The target is a thioredoxin-like fold domain-containing protein.

Target sequence: MTNIKILTMPGCAHCPEAKELAFKMKEEMPDLMVEVIDVSKHPEVAVQYQLMSAPGIVVNDKLEWAGGVPKENDLREKLKSY

Starting nanobody, numbered sequentially along the chain: QVQLQESGGGLVQAGGSLRLSCAASGSDGKFFMMGWYRQAPGKLRELVAAIIYSGRAGYADSVKGRFTISRDNAKNTVYLQMNSLKAEDTAVYYCNAVGSEDDENWPYWGQGTQVTVSS

The predicted pose of the binder on its target:
């Protein structure tokens, strides 16, 4: 039901950390869907979410964080609110 | 150093057209994605169109069907053809480029060009 999209770009210093955090959340919540999308190959996605810097962290179609990685507890609480 | 220079803005009547250009200097065309943003007074900056190196493009719903983004990779230049302009298109338009992994100074931004649509 809940999904998370990690929006990445080439050369993004914090994108590995964002991806690791998302997969850690999937281990805790097996029903969580995780997608990684390189927006330099998908300009429609960058426009859709109004992404101005990477990483972008989209939870159920809302861009919740951009340009950095949230604290683990903040992401967990956001995911649990669905 | 990469520099972005917008041009083509101006005053135009509703229903009219403008073509914006943004030339990048200091690079040989290694921008993975270039885009156009706009910011109206009192509003947040909005990404209206983006285009990748291959020419595939994305558009905001507010401009779809009216604006066309294109790029000339040989000239490191991105264009925005703006047709059927409306008063709500009034804004400062900025181009933006997302560079290669070898360039730690991205994203690059221009200084903006004013577009004013009168009714």
């Amino acid at each position: 039901m809940t999904n998370i999209k990690i929006l990445t770009m080439p050369g993004c210093a914090h994108c590995p950390e964002a991806k690791e955090l998302a997969f850690k959340m999937k281990e805790e919540m097996p029903d969580l869907m995780v997608e990684v999308i390189d927006v330099s190959k998908h300009p429609e996605v960058a426009v859709q979410y109004q992404l101005m810097s990477a990483p972008g962290i989209v939870v159920n179609d809302k861009l919740e964080w951009a340009g950095g990685v949230p604290k683990e507890n903040d992401l967990r609480e956001k995911l649990k609110s669905y | 150093q990469v520099q972005l220079q917008e041009s083509g803005g101006g005053l135009v009547q509703a229903g009219g057209s403008l073509r914006l250009s943004c030339a990048a200097s200091g690079s040989d065309g290694k921008f993975f994605m270039m885009g156009w943003y706009r910011q109206a007074p009192g509003k947040l900056r909005e990404l209206v169109a983006a285009i990748i190196y291959s020419g595939r493009a994305g558009y905001a719903d507010s401009v779809k069907g009216r604006f066309t983004i294109s790029r000339d990779n040989a000239k490191n230049t991105v264009y925005l053809q703006m047709n059927s302009l409306k008063a709500e298109d009034t804004a400062v338009y900025y181009c933006n480029a997302v560079g290669s992994e070898d360039d730690e100074n991205w994203p690059y931004w221009g200084q903006g060009t004013q577009v004013t649509v009168s009714s």

All structures here are computed rather than measured, so every effect on binding is a prediction.

With Ile52Trp, the binder is predicted to bind the target far less avidly. In the parent, the best design so far, this CDR2 isoleucine rests against target Ser40, Lys41 and Pro43. The variant has no reliable pose, which suggests that the indole is too bulky for the spot. Ile52 stays.

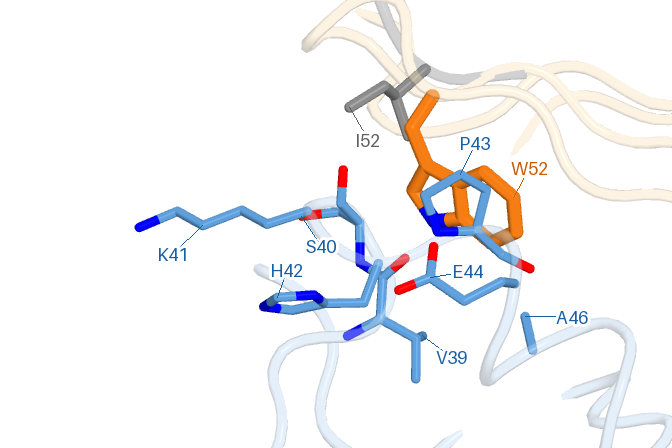
Ile52Trp overlaid on the parent's pose near target Ser40, Lys41 and Pro43, with the old side chain gray, the new one orange and target residues blue. Each close-up shows one of several predicted models, with close polar atoms joined by dashes; the text counts only contacts that most of the models share.

Here is the call for Trp106Tyr: predicted binding is flat. The CDR3 tryptophan lies against target Met9, whereas tyrosine only grazes target Ser53. Binder Asn105 picks up target Cys12, perhaps offsetting the loss. The parent is unchanged.

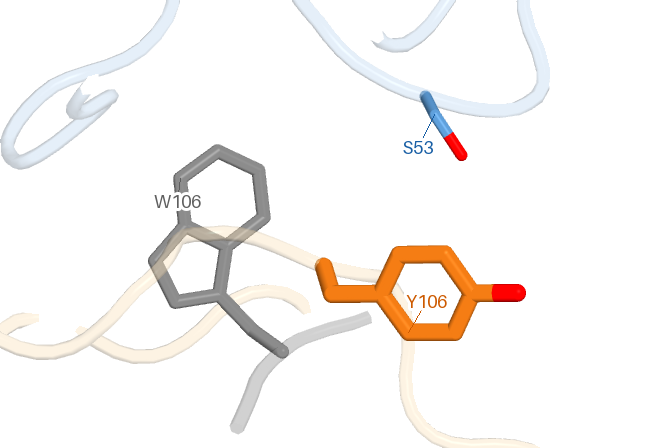
Trp106Tyr beside target Ser53, with the parent overlaid on the new pose.

The modeled complex with Ile52Phe is likely looser than the parent's. Again the contacts with target Ser40, Lys41 and Pro43 give way to an uncertain pose. Phenylalanine is hydrophobic like isoleucine, so shape is the probable problem, and the swap is discarded.

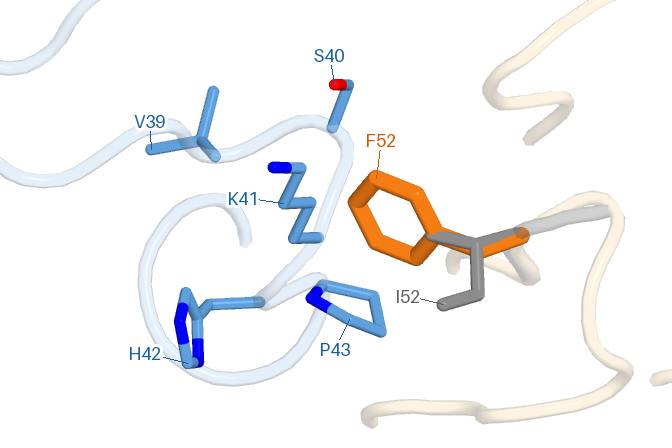
Ile52Phe overlaid on the parent's pose near target Ser40, Lys41 and Pro43.

The Phe32Ile variant is a keeper, predicted to bind better. In CDR1, phenylalanine meets only target Pro10, while isoleucine also reaches Met9 and Ser40. The compact, branched side chain may nestle more closely between these target loops. Binder Asn105 gains target Ser53 and binder Trp106 gains target Leu51, though binder Met33 loses target Ala46. This becomes the parent.

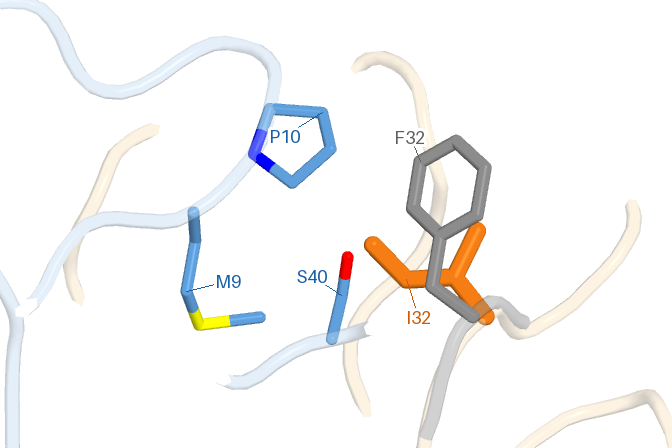
Phe32Ile with target Met9, Pro10 and Ser40.

Modeling Glu104Asn suggests unchanged binding. The CDR3 glutamate has no consistent partner, and asparagine merely brushes target Ala13, so the charge seems to matter little. Binder Asn105 lets go of target Ser53 at no evident cost. The swap is not taken up.

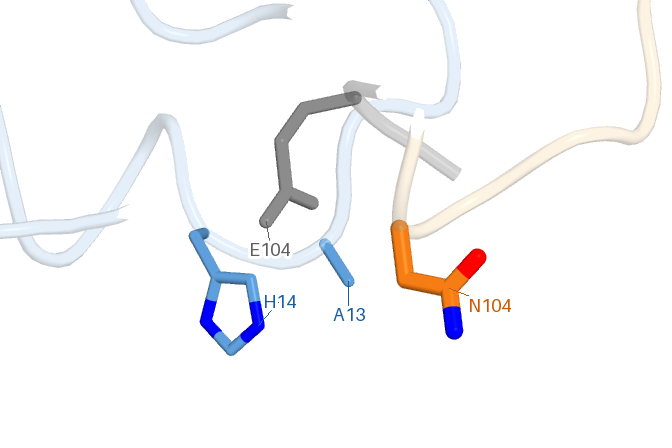
Glu104Asn near target Ala13 and His14, with the parent overlaid on the new pose.

Ser100Thr is expected to leave binding as is. Serine in CDR3 skims target Pro10 and Gly11, and threonine's extra methyl finds nothing lasting to touch. Binder Asn105 again leaves target Ser53. Both losses appear minor, and Ser100 stays.

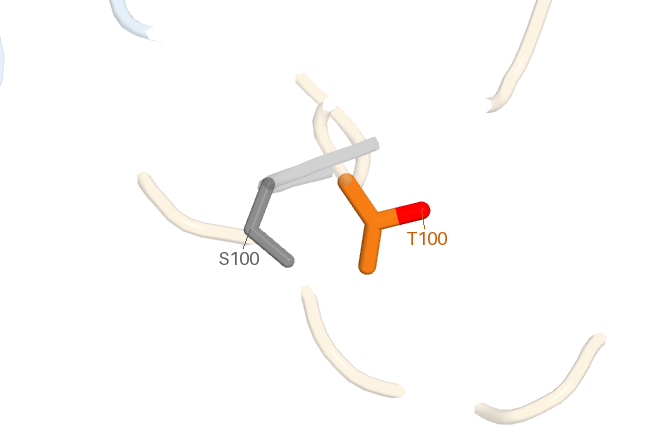
Ser100Thr, with no target residue close enough to draw.

With Ile32His + Ala50Ile + Gly58Asp + Trp106Met, the binder is predicted to bind less avidly. His32 keeps target Pro10 but loses Met9 and Ser40. Met106 holds none of the tryptophan's contacts, which in this parent span target Met9 and Leu51 through Ala54. In CDR2, Ile50 and Asp58 press on target Pro43, and Asp58 also on Glu44 and Val47, where the old residues made only light contact. Lost nonpolar packing may outweigh these additions, but no single swap can be blamed. None is kept.

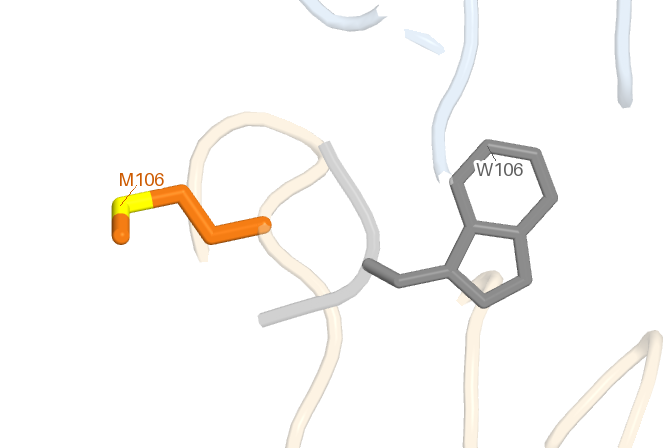
Trp106Met, with the parent overlaid on the new pose and no target residue close enough to draw.

Here is the call for Gly58Tyr: predicted binding is sharply down. The glycine sits just within reach of target Pro43, Glu44 and Val47, and with tyrosine no dependable pose emerges. There is probably too little room for a ring against this helix. Gly58 stays.

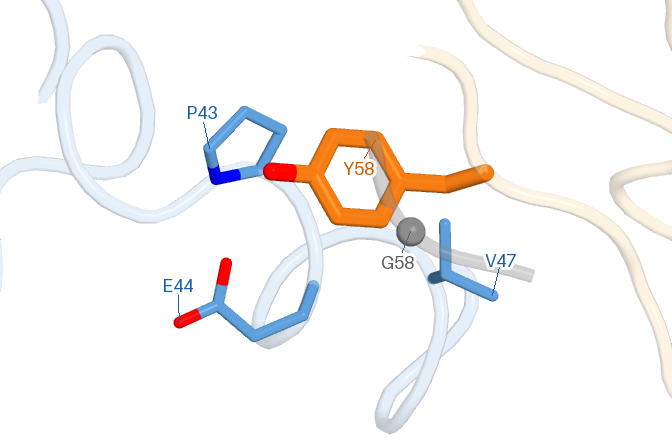
Gly58Tyr with target Pro43, Glu44 and Val47.

The modeled complex with Asp102Thr is likely no tighter or looser than the parent's. The CDR3 aspartate only grazes target Pro10 and Gly11, and threonine makes no lasting contact. Binder Glu101 gains target Pro10 while binder Asn105 loses target Ser53, apparently an even trade. The parent stands.

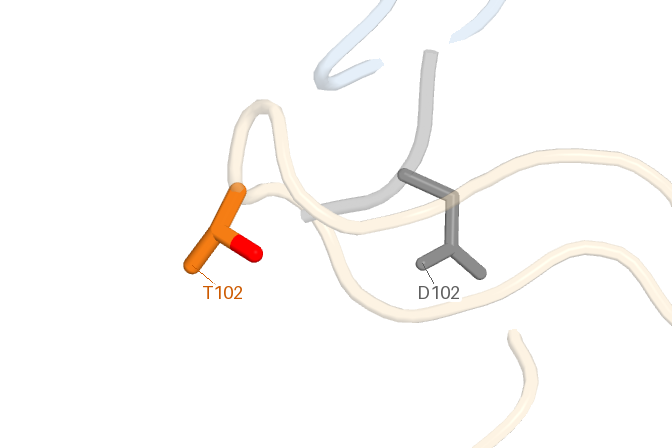
Asp102Thr, with the parent overlaid on the new pose and no target residue close enough to draw.

The Trp106Asp variant is one to drop, with weaker predicted binding. Aspartate gives up the broad contact with target Met9 and Leu51 through Ala54 for a faint touch on Ser53, and binder Asn105 loses that serine. Since tyrosine was tolerated in the starting design, this largely nonpolar patch may accept another aromatic more readily than a small, charged group.

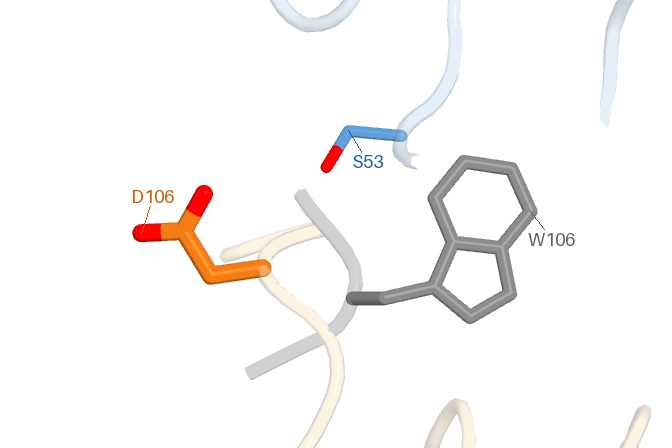
Trp106Asp beside target Ser53, with the parent overlaid on the new pose.

Modeling Tyr59Phe + Val98Asn + Asp103Lys + Glu104Asp suggests no change in binding. In CDR2, Phe59 brushes target Val47 as tyrosine does. In CDR3, Asn98 preserves valine's contact with target Met9, Lys103 loses a slight touch on target Gly11, and position 104 remains unengaged. Binder Asn105 trades target Ser53 for Cys12, and binder Ile52 loses target Lys41. The swapped positions mostly seem peripheral, and the set is left behind.

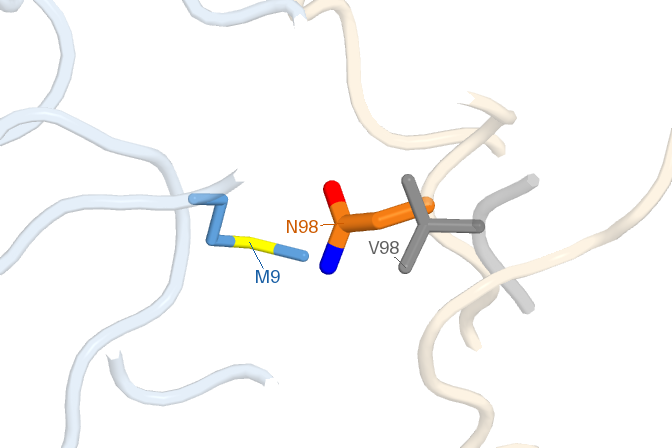
Val98Asn with target Met9.

Asn105Leu is expected to improve binding. The CDR3 asparagine meets only target Ser53, but leucine spreads across Met9, Leu51, Met52 and Ser53, plausibly because a hydrocarbon side chain suits those methionines and leucine. Binder Trp106 adds a hydrogen bond to the backbone of target Leu51. Although binder Ile32 and Val98 ease off target Met9, and binder Ile52 off target Ser40, this becomes the parent.

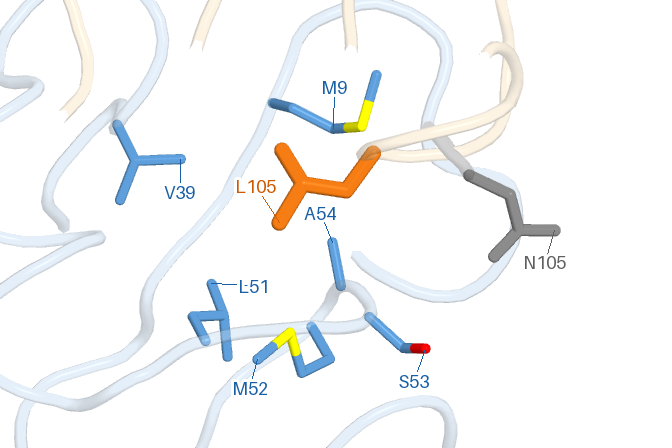
Asn105Leu with target Met9, Leu51, Met52 and Ser53, the previous parent overlaid on the new pose.

With Ala50Thr + Gly58Asp + Asp102Asn + Glu104Ser, the binder is expected to bind far less avidly. In the parent, Ala50 and Gly58 lightly touch target Pro43 and Val47, while Asp102 and Glu104 skim the target loop around Met9. The variant cannot be placed reliably. Crowding at the helix is one possible cause, but the swaps are not separated here, and all are discarded.

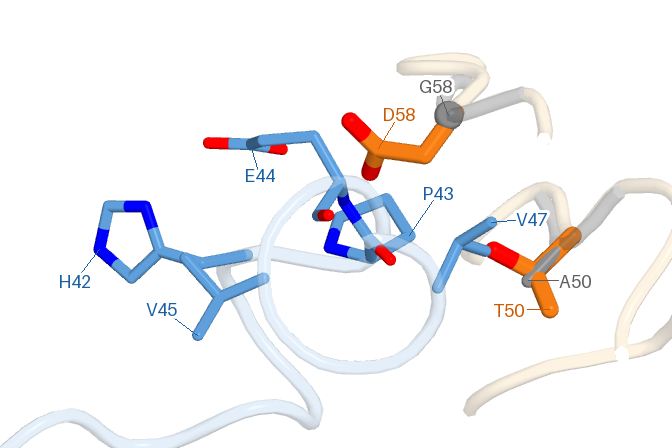
Gly58Asp and Ala50Thr overlaid on the parent's pose near target Pro43, Glu44 and Val47.

Here is the call for Ile52Leu + Ala57Ser + Gly58Thr + Leu105Gln: predicted binding is steeply down. The set alters Ile52 against target Lys41 and Pro43, two small residues beside the target helix, and Leu105 on the patch around target Met9 and Met52. No trustworthy pose results, so the new contacts cannot say which swap matters. The parent stands.

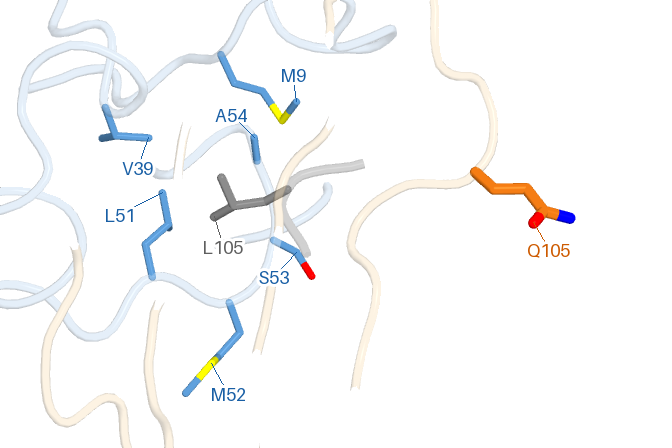
Leu105Gln overlaid on the parent's pose near target Met9, Leu51, Met52 and Ser53.

The modeled complex with Ala50Thr alone is likely much looser than the parent's. Threonine bears on target Pro43, where alanine just brushes Pro43 and Val47. Binder Ile52 regains target Ser40, but binder Ile32 loses it, and binder Leu105 loses target Leu51 and Met52. The extra bulk may shift the binder and disturb packing elsewhere, which could also account for the earlier set containing this swap. Ala50 stays.

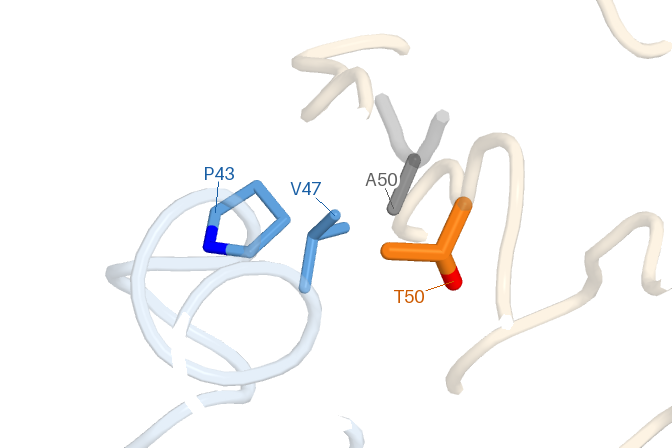
Ala50Thr with target Pro43 and Val47.

The Ala50Pro + Asp102Glu + Glu104Arg + Leu105Asn variant is another to drop, predicted to bind worse. Pro50 sits against target Pro43 and Val47, Glu102 has no stable partner, and Arg104 grazes target Ala13 instead of Met9. Asn105 retains none of leucine's contacts, and binder Trp106 loses target Met52 and its hydrogen bond to target Leu51. Undoing the earlier gain at 105 probably contributes, though it is not isolated.

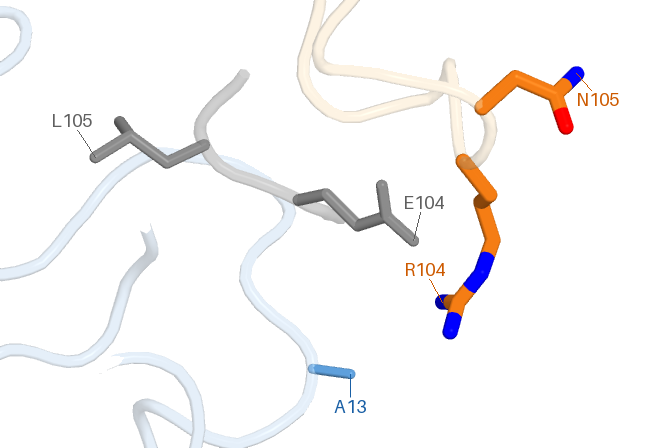
Leu105Asn and Glu104Arg near target Ala13, with the parent overlaid on the new pose.

Modeling Val98Ile + Gly99Glu + Glu104Asn + Pro107Tyr, all in CDR3, suggests better binding. Ile98 firms up valine's slight contact with target Met9, while position 99 stays unengaged. Asn104 forms a backbone-to-backbone hydrogen bond with target Gly11. Tyr107, replacing a proline with no regular partner, lies against target Ser53 and hydrogen-bonds to the backbone of Ala54. Binder Leu105 moves off target Leu51 and Met52 and now covers Met9, Gly11 and Cys12. The credit cannot be divided from this variant, and Glu104Asn alone was predicted to be neutral in an earlier parent. All four swaps carry forward.

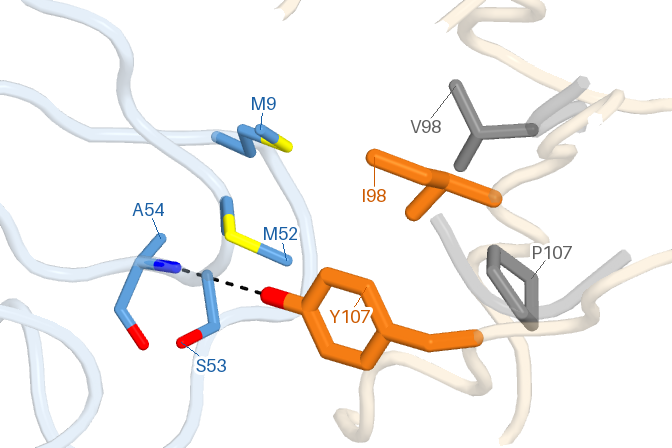
Pro107Tyr and Val98Ile with target Met9, Met52, Ser53 and Ala54.

Leu105Gln is expected to weaken binding. Glutamine maintains none of leucine's contacts with target Met9, Gly11 and Cys12, and binder Asn104 loses its hydrogen bond to target Gly11. As with asparagine, a polar amide seems a poorer match for this surface and may leave the loop less well anchored. Leu105 stays.

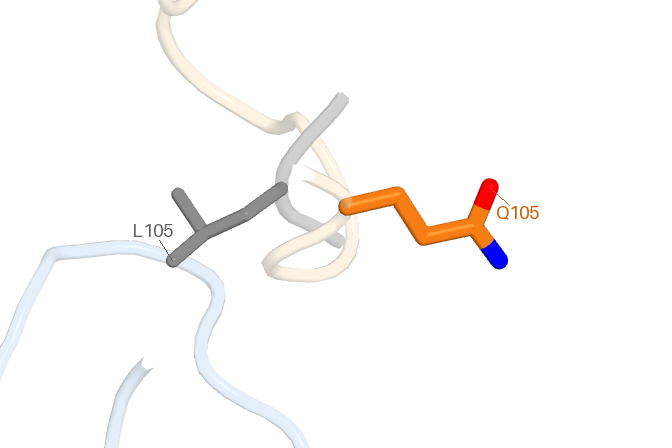
Leu105Gln, with the parent overlaid on the new pose and no target residue close enough to draw.

With Tyr107Phe, the binder is predicted to bind less avidly. The ring still lies against target Ser53, but removing the hydroxyl removes the hydrogen bond to the backbone of target Ala54. That bond therefore appears to contribute beyond the ring's packing, and Tyr107 stays.

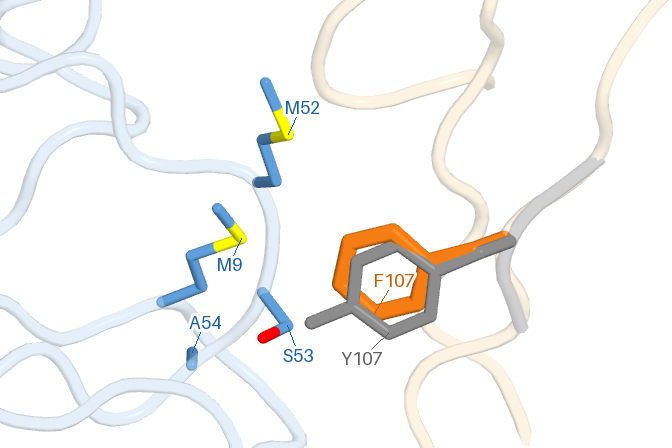
Tyr107Phe with target Met9, Met52, Ser53 and Ala54.

The best design overall carries Phe32Ile + Val98Ile + Gly99Glu + Glu104Asn + Asn105Leu + Pro107Tyr. It has a confidently modeled interface and is predicted to bind far better than the starting nanobody.

Final sequence: QVQLQESGGGLVQAGGSLRLSCAASGSDGKFIMMGWYRQAPGKLRELVAAIIYSGRAGYADSVKGRFTISRDNAKNTVYLQMNSLKAEDTAVYYCNAIESEDDNLWYYWGQGTQVTVSS

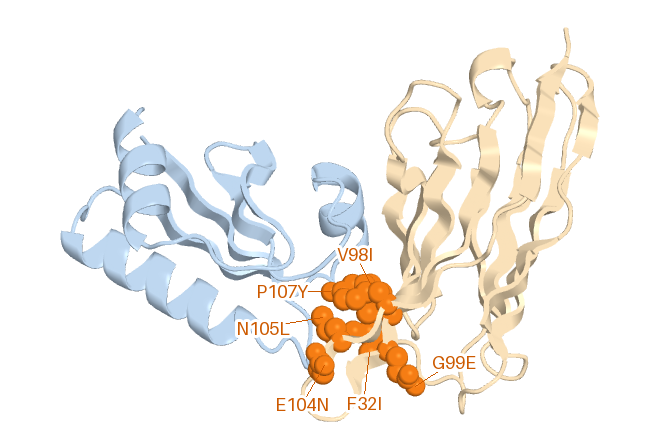
The final complex, with the target pale blue, the binder pale orange and side chains that differ from the start as orange spheres.

The predictions favor aliphatic side chains around target Met9, supplied by binder Ile32, Ile98 and Leu105, with polar amides best avoided at 105. Binder Ser100 and Asn104 add hydrogen bonds to the backbone of target Pro10 and Gly11. At target Ser53 and Ala54, the preference is for a ring with a hydroxyl, as in binder Tyr107. Binder Trp106 is not among the final design's main contacts, but aspartate there was unfavorable earlier.

Around the target helix, the models favor isoleucine at binder 52 over aromatics, and the small Ala50 and Gly58, since no variant enlarging either matched its parent. Binder Met33 covers target Val39, Pro43 and Ala46, and binder Arg56 forms a salt bridge with target Glu44. In the framework, Leu47 meets target Val47 and Gln50, while Tyr37 and Trp109 contact target Met52. These five binder residues were never varied, so their value is inferred from contacts alone. Side chains at binder 102 to 104 look more forgiving, and changing their charge offers no predicted gain by itself.